# Minibinder mutations against a Bacillales NUDIX domain-containing protein

Target sequence: MDAVFKTENIIFNYRVAGVWLYKKHVLLHREAKDFHWSLPGGRVKVGEDSQTAIQREFEEELGLKANVGKLIWSVENFFEYNRNKYHEIGFYYYILNVPEVFNSTGFYGKEGERLIYQWTPIEELPSMELYPEILKTEIKILPNESNHFIVKDV

Starting binder sequence: RLTIEELFALLEADPLNKDLANEFIAAVFRRLQEIRDGEDGDEEDPDEQAEEVWDRFMAYQDLVAAAERQ

All structures and binding outcomes described here were computed, not measured.

## Tyrosine in place of Trp54, methionine in place of Gln61

These two binder mutations brought a large predicted loss against the starting baseline, leaving no reliable pose. Both lay in the binder's third helix. Trp54 had rested against target Lys24 and Ile122, while Gln61 had touched target Tyr22 and Val98 and hydrogen-bonded to the Leu21 backbone. Tyrosine offers a smaller ring and methionine lacks the amide, so either could have been responsible.

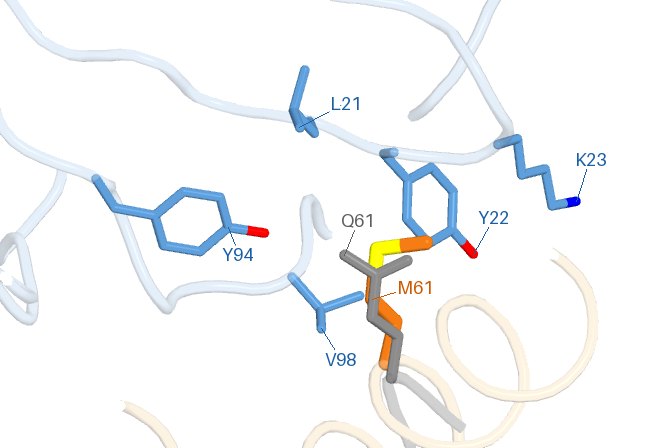
Methionine in place of Gln61, overlaid on the baseline pose near target Leu21, Tyr22 and Val98, with the old side chain gray, the new one orange and target residues blue. Here and below, any dashes link polar atoms that lie close in one sampled model; only those that persist from model to model count as bonds in the text.

## Serine in place of Arg36, proline in place of Glu51, alanine in place of Val64

The result was a large predicted loss, with no dependable placement of the binder. Proline removed Glu51's salt bridge to target Lys24 and may have distorted the third helix. Alanine offered target Val98 less surface than Val64 had. Arg36, in the second helix, had only grazed target Lys140 and Ile141.

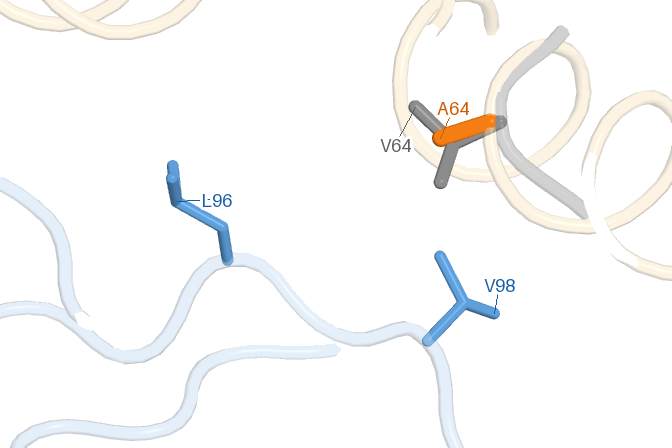
Alanine in place of Val64, overlaid on the baseline pose beside target Leu96 and Val98.

## Aspartate in place of Lys18, aspartate in place of Asn22, threonine in place of Ile25

This design suffered a large predicted loss and could not be positioned with certainty. Along the second helix, Lys18 and Asn22 had hydrogen-bonded to the backbone of target Val68 and Lys70, respectively, and Ile25 had leaned on target Tyr94. Threonine may have covered that aromatic ring poorly, though the effects could not be separated.

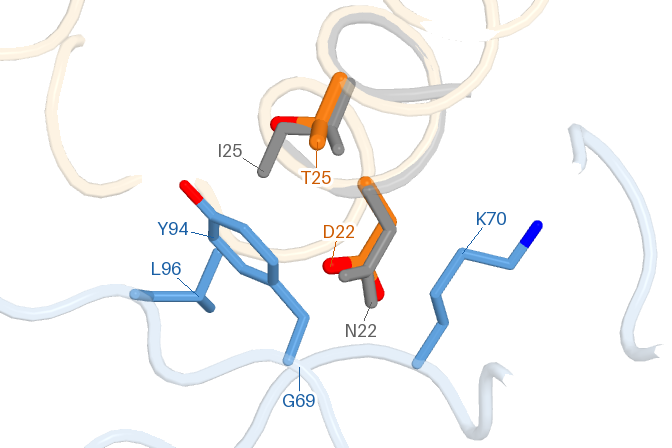
Aspartate in place of Asn22 and threonine in place of Ile25, overlaid on the baseline pose near target Gly69, Lys70 and Tyr94.

## Glutamine in place of Asn22, asparagine in place of Ile25, tryptophan in place of Arg36

A large predicted loss followed, without a trustworthy pose. Glutamine lengthened a side chain that had fitted against target Gly69 and Lys70, and tryptophan added bulk near target Ile141. Asparagine put another polar group opposite target Tyr94, which hinted that this ring preferred a nonpolar partner.

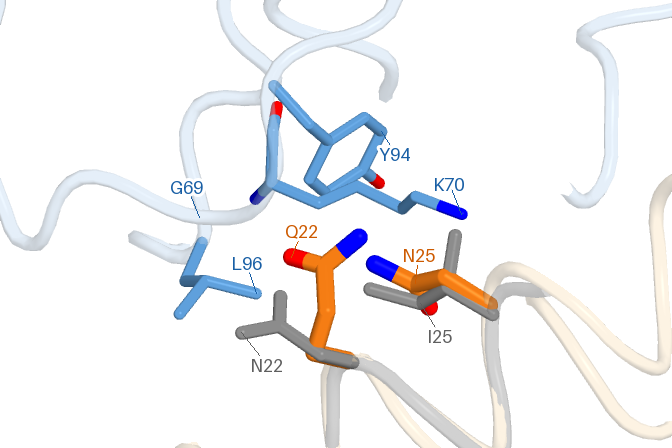
Glutamine in place of Asn22 and asparagine in place of Ile25, overlaid on the baseline pose near target Lys70 and Tyr94.

## Serine in place of Lys18, aspartate in place of Met58, glutamine in place of Glu68

Together these produced a predicted gain and became the baseline. Binder Glu68 had only skimmed the target, whereas glutamine settled against target Val98 and hydrogen-bonded to its backbone. Unlike a carboxylate, an amide can donate such a bond. This may have outweighed two sacrifices: Ser18 lost the bond to target Val68 and most contact with Leu96, and Asp58 scarcely reached target Lys23, where methionine had rested.

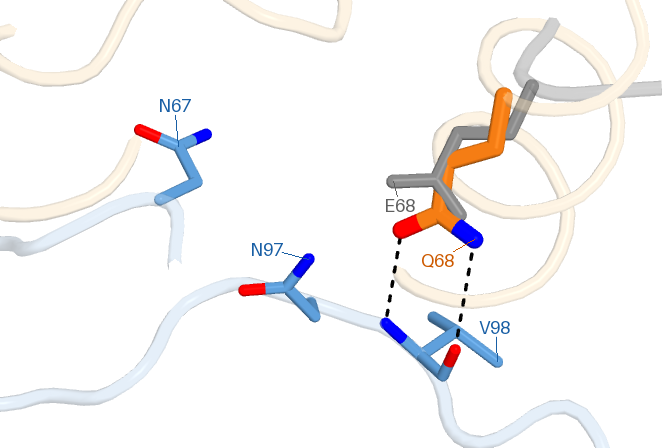
Glutamine in place of Glu68, beside target Asn67, Asn97 and Val98.

## Tyrosine in place of Gln33, tyrosine in place of Phe57, leucine in place of Val64

Three larger side chains gave a large predicted loss and an uncertain pose. Gln33 had merely brushed target Lys140 and Ile141, but Phe57 had lain against target Leu21, and Val64 against target Val98. An added hydroxyl or a longer branch may have crowded these nonpolar contacts.

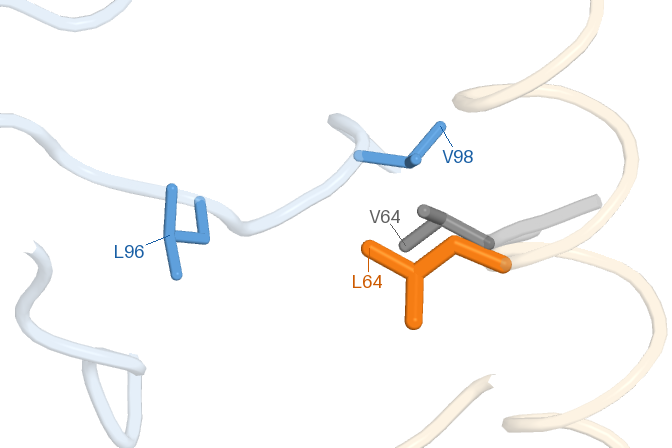
Leucine in place of Val64, near target Leu96 and Val98.

## Leucine in place of Ala26, glutamate in place of Arg36, isoleucine in place of Tyr60

No credible pose emerged from this design, a large predicted loss. Ala26 had sat against target Asn144, perhaps with too little room for leucine. In this baseline, Arg36 hydrogen-bonded to the backbone of target Lys140, and glutamate could not supply the same donor. Tyr60 had made only glancing contact with target Leu96.

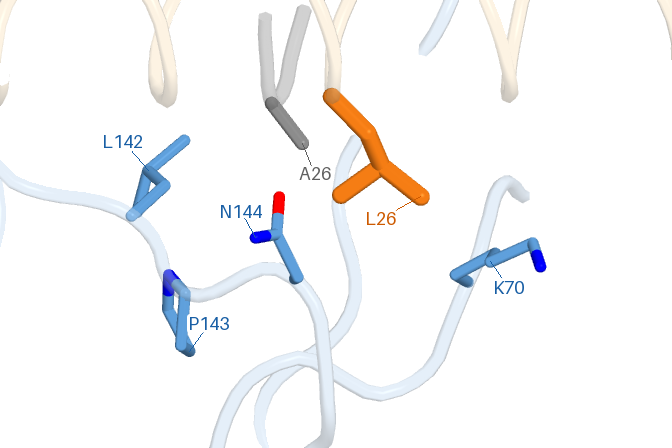
Leucine in place of Ala26, near target Lys70, Pro143 and Asn144.

## Threonine in place of Val53, leucine in place of Phe57, glutamate in place of Gln68

The combination ended in a predicted loss. Restoring glutamate removed both the packing and the backbone bond at target Val98, supporting a role for the amide. However, Leu57 also gave up target Leu21 and only grazed Tyr94, while binder Ala21 lost target Leu96. Neither residue at binder position 53 made lasting contact.

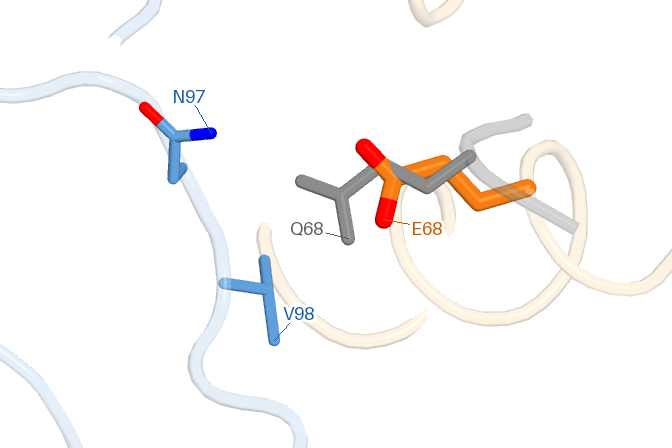
Glutamate in place of Gln68, beside target Asn97 and Val98.

## Aspartate in place of Asn22, histidine in place of Gln33

This pair earned a predicted gain and was carried forward. Asp22 kept asparagine's contacts with target Gly69 and Lys70, including the backbone bond, so aspartate was tolerable here despite its earlier appearance in a loss. His33 turned a marginal contact into packing against target Ile141 and a hydrogen bond to the Leu142 backbone, plausibly securing that loop.

Nearby, binder Phe29 and Arg36 shifted from target Lys140 to Ile141, Phe29 also left target Leu21, and binder Arg30 reached target Asn144.

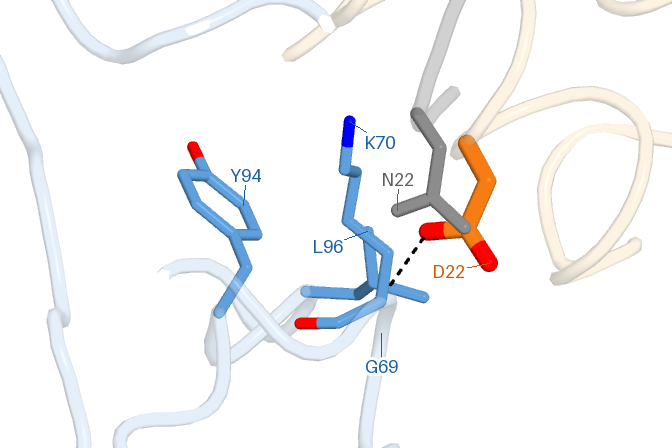
Aspartate in place of Asn22, beside target Gly69 and Lys70.

## Valine in place of Ser18, asparagine in place of Gln61, methionine in place of Val64

The outcome was a large predicted loss. Asn61 still touched target Tyr22 but lost Val98 and the Leu21 backbone bond, probably through its shorter reach. Met64 stayed on target Val98, although neighboring binder Ala65 came away. Val18 picked up target Asn67, and other contacts shifted, without making up the difference.

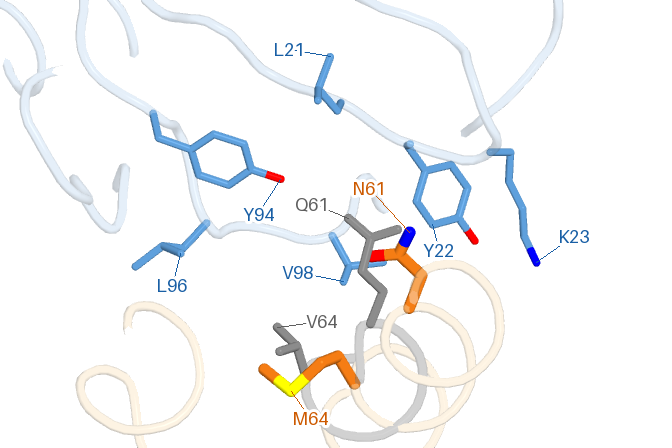
Asparagine in place of Gln61 and methionine in place of Val64, near target Leu21, Tyr22 and Val98.

## Glutamine in place of Ser18, tyrosine in place of Ile25, glutamine in place of Ala26

These mutations led to a predicted loss, although each formed a new contact. Gln18 hydrogen-bonded to target Asn67, Tyr25 spanned target Tyr94 and Leu96, and Gln26 traded target Asn144 for Lys70. The added bulk may have tilted the binder, since its Ala21 left target Leu96, its Ala65 left target Val98, and its Gln68 lost the backbone bond there.

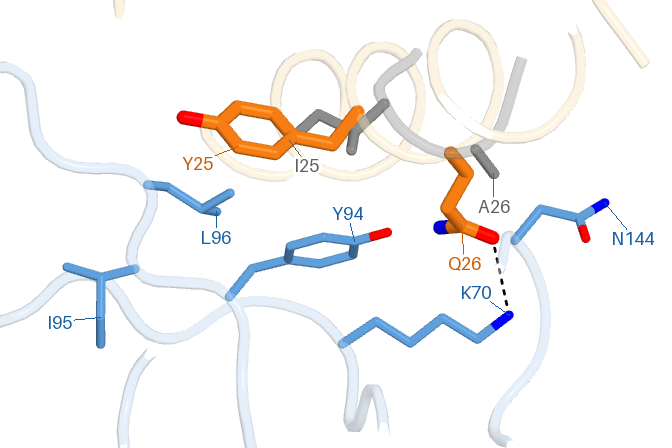
Tyrosine in place of Ile25 and glutamine in place of Ala26, near target Lys70, Tyr94 and Leu96.

## Leucine in place of Phe29, asparagine in place of Arg36, methionine in place of Tyr60

Here the predicted loss was large and the pose unresolved. Phe29 had covered target Ile141 and Leu142, with Arg36 also lying along Ile141. Shorter replacements may have left this hydrophobic patch underfilled. Tyr60 had been peripheral, just reaching target Leu96.

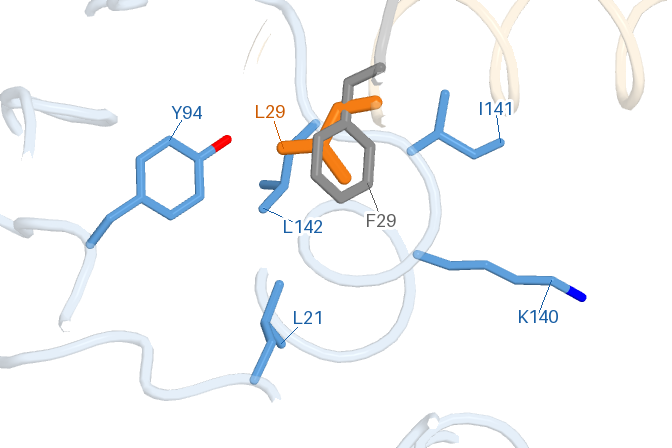
Leucine in place of Phe29, near target Leu21, Ile141 and Leu142.

## Methionine in place of Phe29, asparagine in place of His33, asparagine in place of Arg36

A predicted loss came from this set, which loosened all three positions from target Ile141. Met29 retained only target Leu142, Asn33 lost the bond to that residue's backbone, and Asn36 made no steady contact. The loop seemed to need more reach and surface than these side chains provided.

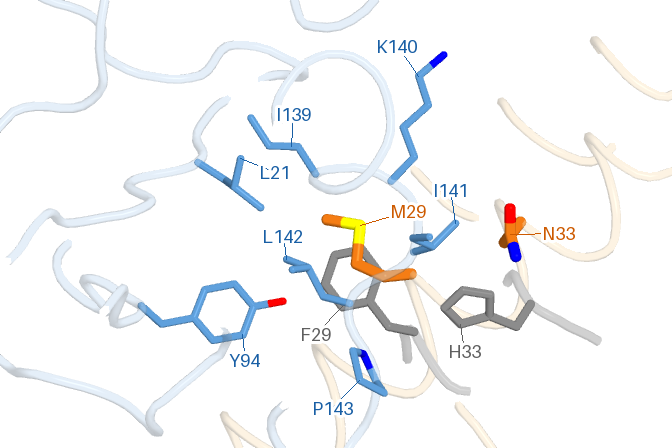
Methionine in place of Phe29 and asparagine in place of His33, near target Lys140, Ile141 and Leu142.

## Valine in place of Asp22, leucine in place of Ile25, tyrosine in place of Phe29

The design registered a large predicted loss, and its placement was unreliable. Valine removed the polar side chain at target Lys70, leucine altered the branching against target Tyr94, and tyrosine brought a hydroxyl toward target Ile141 and Leu142. The last two looked conservative, but could have upset a close fit.

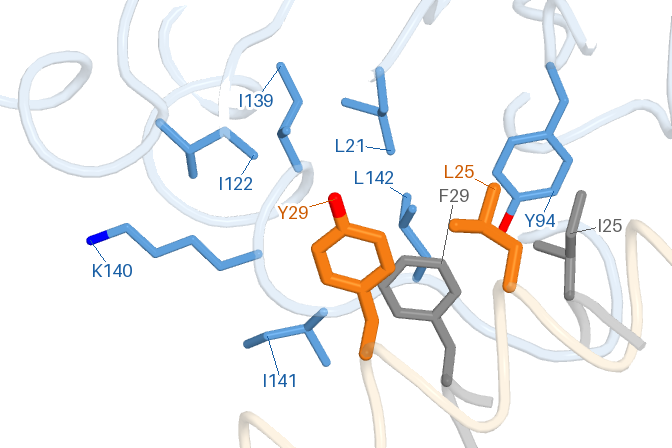
Tyrosine in place of Phe29 and leucine in place of Ile25, near target Tyr94, Ile141 and Leu142.

## Glutamine in place of Asp22, methionine in place of His33, glutamine in place of Trp54

These changes amounted to a large predicted loss. Gln22 preserved the backbone bond to target Lys70 but left Gly69. Met33 kept target Ile141 but lost the bond to Leu142, as suited its nonpolar character. Gln54, lacking tryptophan's broad ring, hardly met target Lys24, and binder Arg30 slipped off target Asn144.

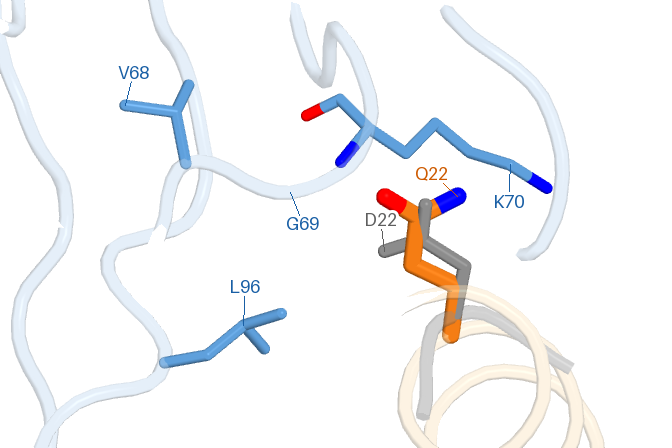
Glutamine in place of Asp22, near target Gly69 and Lys70.

## Arginine in place of His33, glutamine in place of Asp58, glutamate in place of Gln61

The three mutations delivered a predicted gain and became the baseline. Arg33 maintained histidine's packing on target Ile141 and its bond to the Leu142 backbone. Glu61 stayed against target Tyr22, left Val98, and moved its backbone bond from Leu21 to Lys23, where the nearby positive charges may have suited it. Binder position 58 still had no stable contact.

Binder Phe29, Leu32 and Trp54 added target Leu21, Ile141 and Ile122, respectively, while binder Ala26 lost target Asn144. The wider hydrophobic coverage may have helped, but no single mutation could be credited.

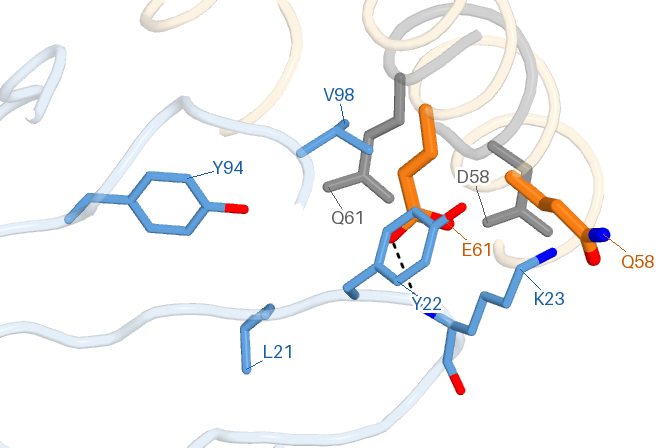
Glutamate in place of Gln61 and glutamine in place of Asp58, near target Leu21, Tyr22 and Lys23.

## What the predictions favored

That last design was the best overall, with a confidently modelled interface and a large predicted gain over the start. It carried Ser18, Asp22, Arg33, Gln58, Glu61 and Gln68.

Final binder sequence: RLTIEELFALLEADPLNSDLADEFIAAVFRRLREIRDGEDGDEEDPDEQAEEVWDRFQAYEDLVAAAQRQ

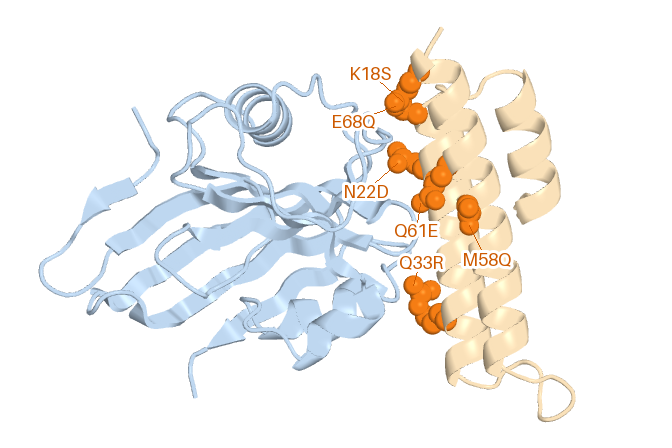
The final complex, with the target pale blue, the binder pale orange and side chains differing from the start shown as orange spheres.

The predictions favored hydrophobic packing bordered by hydrogen bonds to the target's backbone. On the second helix, that meant Ile25 against target Tyr94 and Phe29 across target Leu21, Ile141 and Leu142, supported by binder Leu32 and Arg36 at Ile141. Position 22 suited a short polar residue at target Lys70, while position 33 suited histidine or arginine, which could both cover target Ile141 and bond to Leu142.

On the third helix, they favored Trp54's broad ring against target Lys24 and Ile122, and glutamate or glutamine at position 61 to reach the backbone around target Tyr22. Compact Val64 and Ala65, together with the Gln68 amide, enclosed target Val98.

Because mutations always came in groups, the cautions remained inferences. The predictions argued against proline within the third helix, extra bulk at binder position 26, shortening positions 36 or 61, and replacing binder Ile25, Phe29, Trp54 or Val64, even with similar side chains.